# A nanobody on the helix and sheet of a ribonuclease P protein

The surface this nanobody covers is made of a short stretch of helix, the turn that follows it, several neighbouring strands and part of a second helix near the end of the chain. It belongs to the protein component of ribonuclease P from Bacteroidota. Every structure and outcome here is computed, not measured in an assay.

Target sequence: MVERQRFTFKKEERVTGNKRISALFAHGASFLVYPFKVVFYDYECAVSGPVSVLVSIPKKRLRRATARNRMKRLVREAYRINKELIPSDLLPDNRRVDIAFIYIKDELSGYDKVERSICKSLREISSKLKAERAKC

Starting nanobody: QVQLVESGGGLVQPGGSLRLSCAASRSLLFLNNVGWYRQAPGKERESVASHIFLLSPKYADSVKGRFTISRDNAKNTVYLQMNSLKPEDTAVYYCTTYDGRRKTESWGQGTQVTVSS

Folding the sequences together gives this model.
């Protein structure tokens, strides 16, 4: 109860813009946590910001728009509630992290499976960021 | 390391077609950015076509409308369909990818395409 009021998914937490999306897929690191392909890109940026997220549910996976919109909503909700799994100390000044969650299953998934997958993905990203920061 | 192996090159008459294949040692699900470059004798290597996952393919102006890049995820293969070939298309064609996890480019060995009467 009330936890919803403390967890937001603001405009700056969304990956937008063709250049930014292109860079994410051109340079990002990929891994699988079924039912998602996960891509993330940790880069220097003069304008600091939060972790930003792109959710992609390809039409070839779910043909109905209502199904795709439901999956987007589930992923965004799971992310919003669990985004602290990438702690802010892994985002020093002049760094940004963009993440894409790309659905690779041909049918709907329930929220519990989506949330477990998102949590595991965020923990994996956090681990990789910690390793990269330790090299400095 | 991603290994890339090109095939499908050869000798073809002007106006002909060839389909180049690039077999990848890893699933294409992990290869977000794939491309084709070519190098003619005495010239610098140039980009011919590229495809970033979920985005539209990009082509050099000299090949637009004649060449098409595509992927087959089931076969882990990237293709370059080359139609209406011209003598100017004669070159060694290289398949490329960028591995964001290792931050490295991978290149194939190249395949020769010769367009001549």
């Amino acid at each position: 109860m009330v936890e919803r009021q403390r967890f937001t998914f603001k405009k700056e937490e969304r990956v937008t813009g063709n250049k930014r999306i292109s860079a994410l897929f051109a340079h990002g690191a990929s891994f699988l946590v079924y039912p998602f392909k996960v891509v993330f890109y940790d880069y220097e940026c003069a304008v600091s910001g939060p972790v930003s997220v792109l959710v992609s549910i390809p039409k070839k996976r779910l043909r109905r728009a209502t199904a795709r919109n439901r999956m987007k909503r589930l992923v965004r909700e799971a992310y919003r509630i669990n985004k602290e799994l990438i702690p802010s100390d892994l985002l020093p000044d002049n760094r940004r992290v963009d993440i894409a969650f790309i659905y690779i299953k041909d049918e709907l998934s329930g929220y519990d499976k989506v949330e477990r997958s998102i949590c595991k993905s965020l923990r994996e990203i956090s681990s990789k960021l910690k390793a990269e920061r330790a090299k400095c | 390391q991603v290994q890339l192996v090109e095939s499908g090159g050869g000798l073809v008459q002007p106006g002909g077609s060839l389909r180049l294949s690039c077999a990848a040692s890893r699933s294409l699900l992990f290869l977000n950015n794939v491309g084709w470059y070519r190098q003619a004798p005495g010239k610098e290597r140039e980009s011919v076509a590229s495809h970033i996952f979920l985005l539209s393919p990009k082509y050099a102006d000299s090949v637009k409308g004649r060449f098409t890049i595509s992927r087959d995820n089931a076969k882990n293969t990237v293709y370059l369909q080359m139609n209406s070939l011209k003598p100017e298309d004669t070159a060694v064609y290289y398949c490329t990818t960028y591995d964001g996890r290792r931050k490295t480019e991978s290149w194939g060995q190249g395949t020769q395409v010769t367009v001549s009467s």

Residues are numbered sequentially along each chain, without an antibody numbering scheme. Each mutant makes one swap in the best design so far and is compared with it.

## Around the target's Phe25, His27 and Ala29

Is Asn32Arg a favourable change for binding the target? No, it is predicted to be unfavourable. Asn32, in the nanobody's CDR1, rests against target Phe25 and hydrogen bonds to target Ser30 and Lys37. With arginine there, the model finds no convincing placement for the binder. A long, positive side chain is probably a poor substitute for a small amide next to a lysine, and the starting design stays.

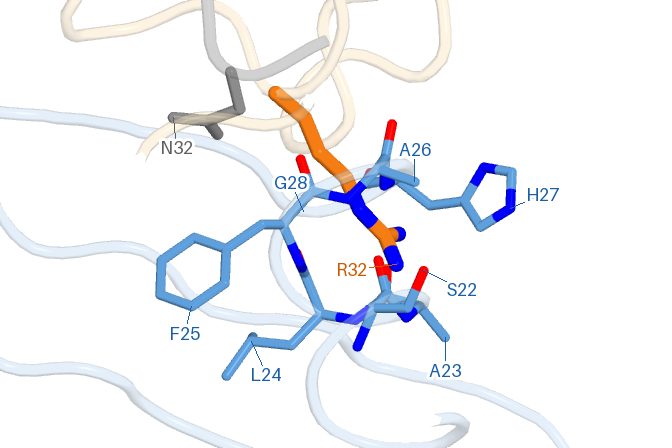
Asn32Arg, laid onto the earlier design's pose near target Phe25, Ala26 and His27, with the old side chain gray, the new one orange and the target's residues blue. Each close-up shows one of several predicted models, with close polar atoms joined by dashes; some don't hold up in repeat predictions, and the text doesn't count them.

Will the target be bound less tightly after Tyr98Asn? Yes, less tightly, according to the prediction. Tyr98 in CDR3 lies against target His27, and the mutant has no dependable modelled pose. Asparagine likely cannot replace the broad face that an aromatic ring offers to a histidine, so tyrosine is kept.

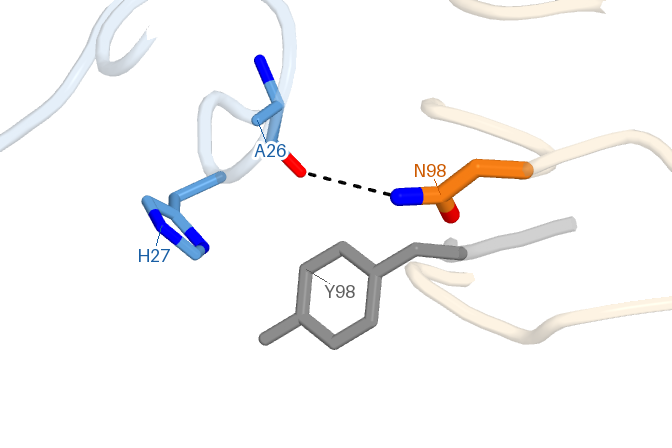
Tyr98Asn beside target Ala26 and His27.

Does Arg101Phe cost us anything in binding? No, it gains predicted binding. Arg101 in CDR3 only grazes target Ala29, whereas phenylalanine settles against Ala29, Ser30 and Lys128. The ring plausibly covers nonpolar surface that arginine left open, and it also removes a positive charge near the target's lysine. This mutant becomes the best design so far.

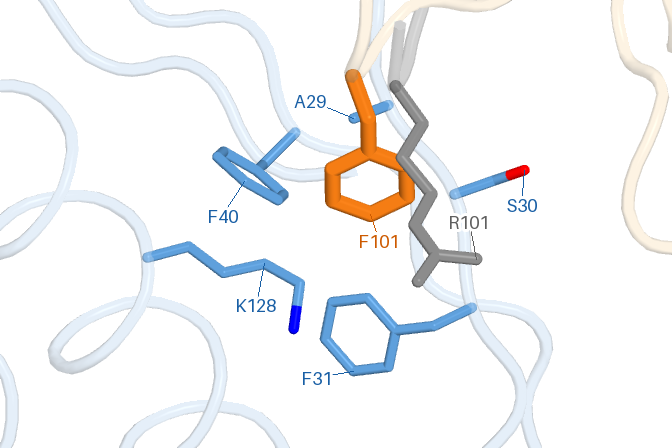
Arg101Phe with target Ala29, Ser30, Phe31, Phe40 and Lys128.

Does the Gly100Gln mutant bind less well than the best design so far? Yes, it is expected to bind far less well. Gly100 in CDR3 skims target His27, Gly28 and Ala29, and with glutamine the binding arrangement becomes uncertain. The loop may pass too close to the target to admit this side chain, or it may need a backbone shape that glycine adopts most easily. Glycine stays.

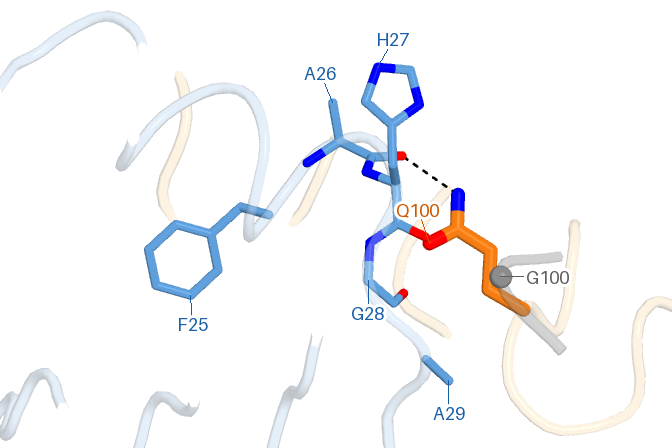
Gly100Gln next to the target stretch from Phe25 to Ala29.

## The target's helix and the turn beyond it

How does Ile52Leu fare against the target? It fares better in the prediction. Ile52 in CDR2 leans on target Phe25 and Ala26, and leucine keeps both while also reaching Ser22. Moving the branch one carbon outward seems to suit this face of the helix.

The effect spreads to CDR1. Binder Asn32 regains a contact with Phe25 that had lapsed and forms a hydrogen bond to the backbone of target Gly28, while binder Asn33 adds one to the backbone of Phe25. Binder Phe30 loses its contact with target Phe31. Leu52 is carried forward alongside Phe101.

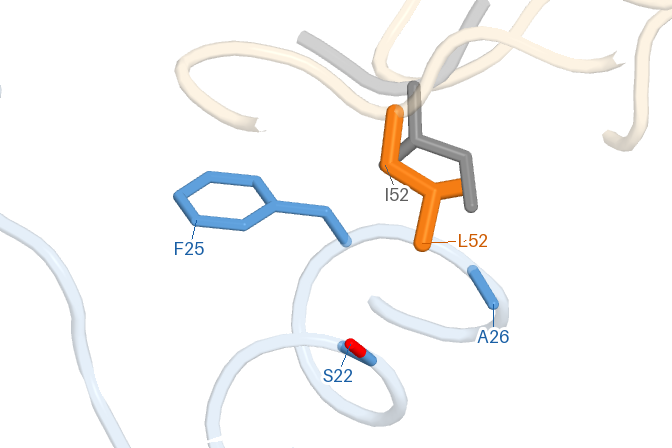
Ile52Leu against target Ser22, Phe25 and Ala26.

With Leu52 in place, is Gly100Gln a favourable change? No, it is predicted to be strongly unfavourable. Glycine still brushes target His27, Gly28 and Ala29, and glutamine again leaves the binder without a reliable pose. The same result in two backgrounds suggests that the constraint is local to this part of CDR3, and the swap is dropped.

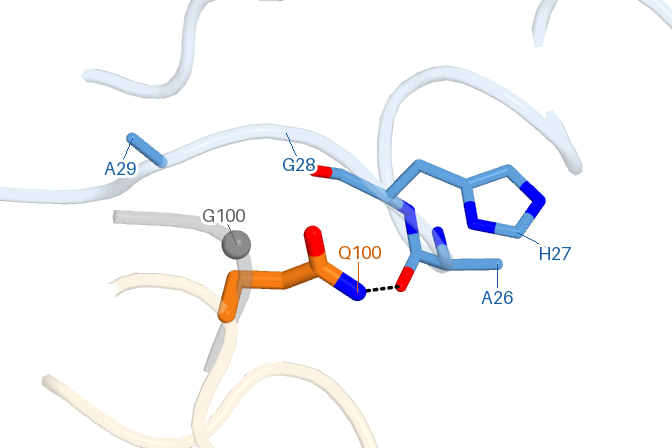
Gly100Gln in the Leu52 background, near target Ala26, His27, Gly28 and Ala29.

Will the target be held less tightly after Asn33Pro? Yes, the modelled hold is much weaker. Asn33 in CDR1 hydrogen bonds to the backbone of target Phe25 and Ala26, near the end of the helix, where carbonyl oxygens are typically exposed. The proline mutant cannot be placed with confidence. Proline has no hydrogen to donate and also restricts the loop, either of which could matter, so Asn33 remains.

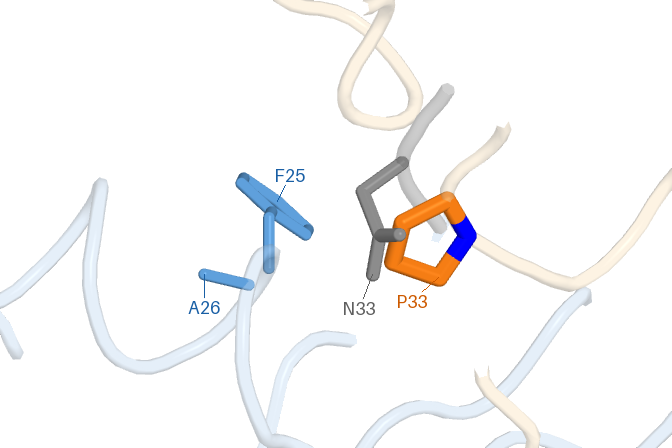
Asn33Pro beside target Phe25 and Ala26.

Is there a cost in binding to Tyr98His? Yes, a great deal of predicted binding is lost. The tyrosine's contact with target His27 gives way to a complex with no settled arrangement. Histidine is aromatic, but its ring is smaller and more polar. Taken with the asparagine mutant, this suggests that the site prefers a large, mostly nonpolar ring, and Tyr98 stays.

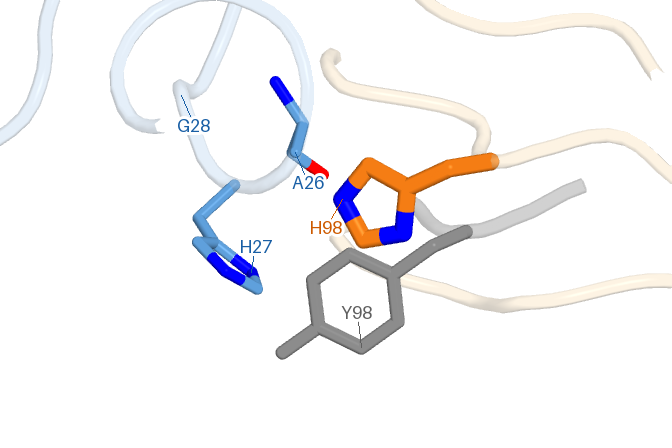
Tyr98His with target Ala26, His27 and Gly28.

## The CDR2 side and the patch by target Phe25

Does the Leu54Thr mutant bind less well than the best design so far? Yes, far less well, as computed. Leu54 in CDR2 touches target Ile102, on a strand, and the threonine version yields no trustworthy pose. Threonine is shorter and carries a hydroxyl, so it probably cannot maintain this contact between two greasy side chains. Leucine is retained.

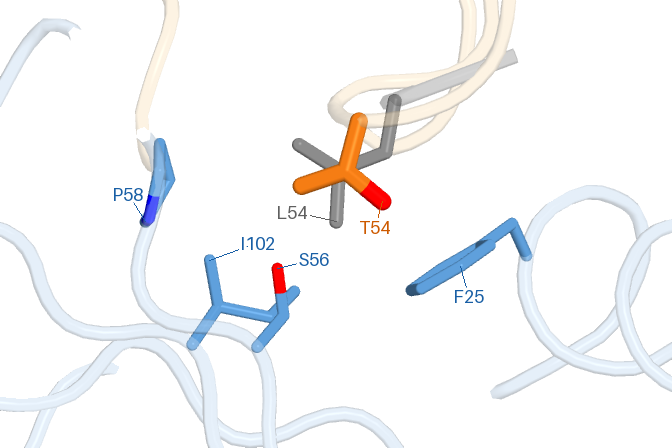
Leu54Thr near target Phe25, Ser56, Pro58 and Ile102.

How does Leu55Met compare with the best design so far? It is predicted to fare about equally. Leu55 in CDR2 sits against Ile21 and Ser22 of the target's helix, while methionine keeps only Ile21. Binder Phe53 also loses its contact with target Lys37, and binder Leu54 its contact with target Ile102. These losses do not show in the outcome, perhaps because a flexible nonpolar chain covers the helix well enough. With no gain, Leu55 stays.

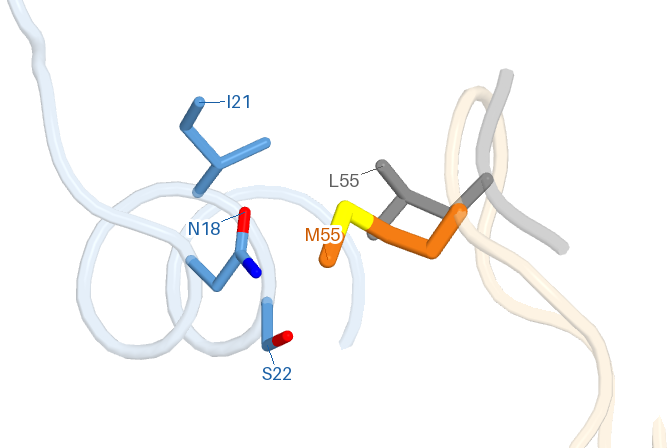
Leu55Met with target Asn18, Ile21 and Ser22.

Would Asn32Ala be favourable for binding? No, the prediction is strongly unfavourable. In this design Asn32 nestles against target Phe25 and Val39, and hydrogen bonds to Lys37 and the backbone of Gly28. Alanine has no amide for such bonds, and the mutant's position on the target is unresolved. Since both a larger and a smaller residue do worse, asparagine's size and polarity together appear to matter, and it is kept.

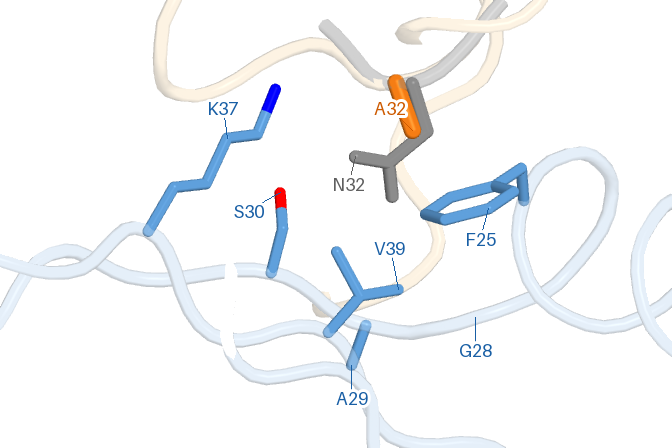
Asn32Ala among target Phe25, Gly28, Ser30, Lys37 and Val39.

Is the target bound less tightly after Lys58Tyr? Yes, the expected binding is weaker. Neither lysine nor tyrosine makes a lasting contact with the target from this CDR2 position, so the contacts do not explain the result. The binder keeps Lys58.

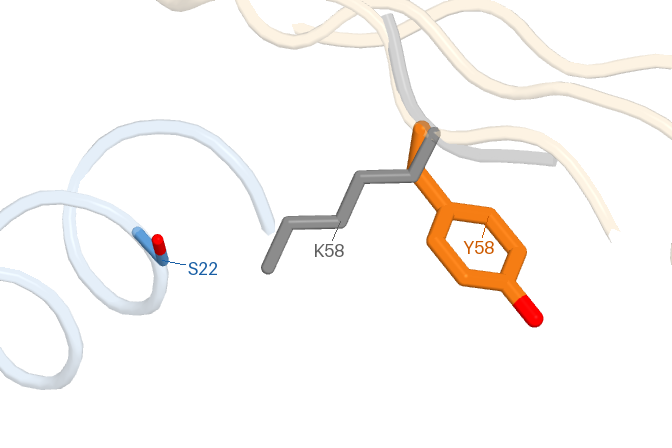
Lys58Tyr with target Ser22.

## Across the helix and the strands

Does Asn33Tyr cost any binding? Yes, the predicted loss is large. Asparagine's hydrogen bonds to the backbone of target Phe25 and Ala26 disappear, and tyrosine makes only glancing contact with Phe25. Its hydroxyl can donate a hydrogen bond, but probably sits too far out on a rigid ring to meet the same atoms. The swap is not carried forward.

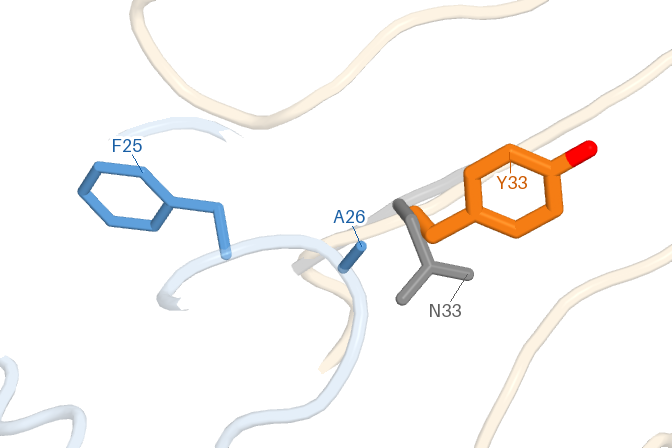
Asn33Tyr next to target Phe25 and Ala26.

Does the Leu55Ile mutant bind less well than the best design so far? Yes, less well in the model. Isoleucine touches the same target residues as leucine, Ile21 and Ser22, so the contacts alone give no reason. Its branch next to the backbone, which leucine and methionine lack, may suit the loop less well. Leucine stays.

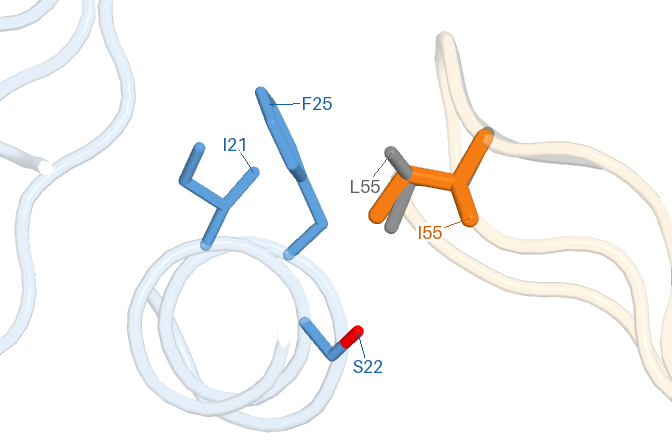
Leu55Ile against target Ile21, Ser22 and Phe25.

How does Leu55Phe fare against the target? Its predicted binding is about the same. The ring meets target Ile21 and Ser22 just as leucine does, so there seems to be room for extra bulk but no reward for it. Phenylalanine also has no branch next to the backbone, which fits the inference from isoleucine. The best design so far keeps Leu55.

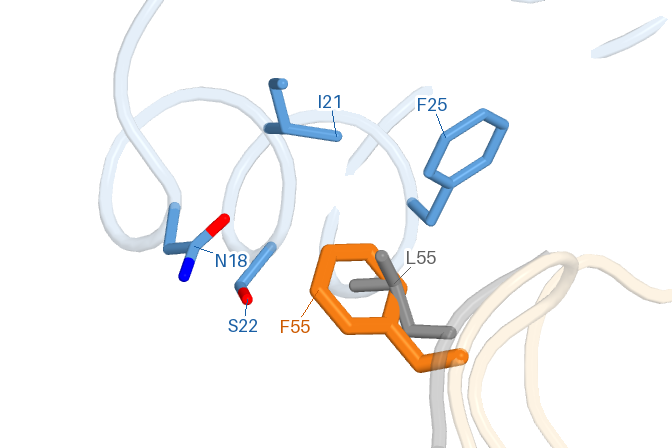
Leu55Phe with target Asn18, Ile21, Ser22 and Phe25.

Is Asn33Asp a favourable swap? No, it is computed to be very unfavourable. In place of the hydrogen bonds to the backbone of target Phe25 and Ala26, there is no clear docked arrangement. Aspartate has nearly the shape of asparagine, but its charged side chain cannot donate a hydrogen bond to a carbonyl. Together with proline and tyrosine, it points to a need for a short, neutral donor, and Asn33 stays.

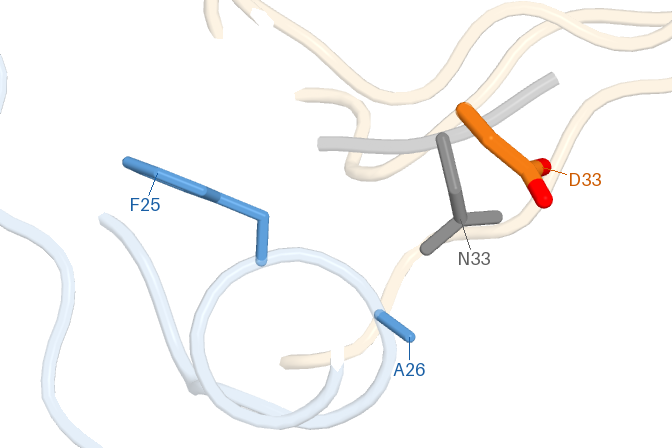
Asn33Asp beside target Phe25 and Ala26.

Will the target be bound less tightly after Leu29Phe? No, it is predicted to be bound more tightly. Leu29 in CDR1 rests on target Leu32 and makes a backbone hydrogen bond with Lys37. Phenylalanine preserves both and also lies against Lys37 and Ile104, probably because the wider ring spans more nonpolar surface.

Next door, binder Phe30 recovers its contact with target Phe31. Binder Asn32 gives up its contact with Val39 and its bond to Gly28, and binder Asn33 loses its bond to Phe25, so those particular interactions appear dispensable. The swap is kept.

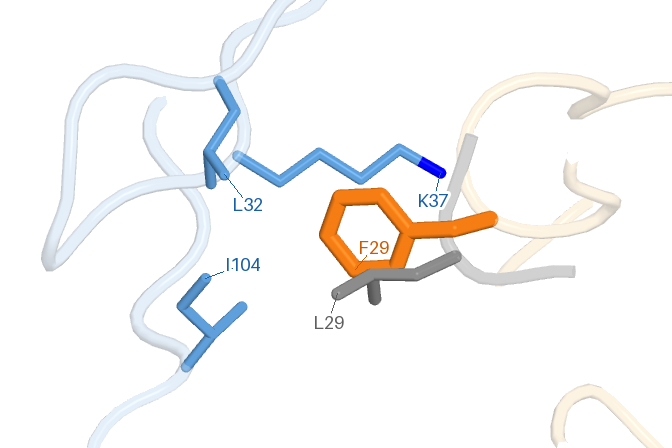
Leu29Phe with target Leu32, Lys37 and Ile104.

## What this target wants from a binder

The best design overall carries Leu29Phe/Ile52Leu/Arg101Phe. It is predicted to bind far better than the starting nanobody, although confidence in its modelled interface is only moderate.

Final nanobody: QVQLVESGGGLVQPGGSLRLSCAASRSLFFLNNVGWYRQAPGKERESVASHLFLLSPKYADSVKGRFTISRDNAKNTVYLQMNSLKPEDTAVYYCTTYDGFRKTESWGQGTQVTVSS

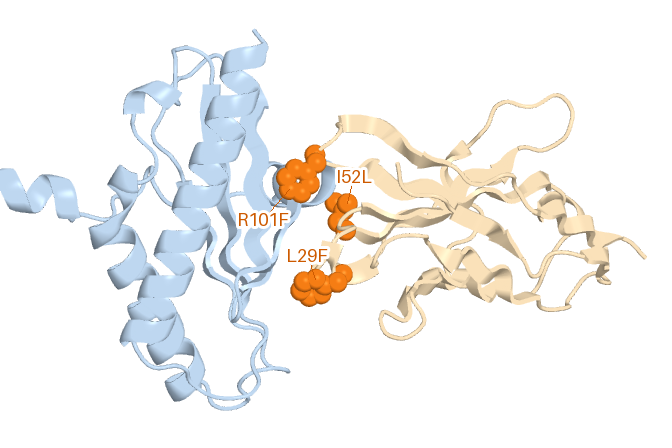
The whole final complex, with the target pale blue, the binder pale orange and the side chains that differ from the start shown as orange spheres.

The predictions favour nonpolar cover for the target's helix and strands. Target Phe25 is the hub, touched by binder Asn32, Leu52, Phe53 and Leu54, with the last two also reaching target Ile102. On either side, binder Phe29 covers target Leu32, Lys37 and Ile104, while binder Phe101 covers target Ala29, Ser30, Phe40 and Lys128. Binder position 55 accepts leucine, methionine or phenylalanine about equally.

Amid this packing, they favour short, neutral amides: binder Asn32 for target Lys37, and binder Asn33 for the backbone of target Ala26. In CDR3 they favour tyrosine at 98 against target His27, and glycine at 100 beside the turn. Binder Phe30 on target Phe31 and Leu32, and the salt bridge from binder Lys103 to target Glu132, also contribute contacts, but neither position is tested here, nor is Phe53.

The changes to avoid, as predicted, are replacing either asparagine, putting smaller and more polar residues at binder positions 54 or 98, and introducing glutamine at 100, isoleucine at 55 or tyrosine at 58.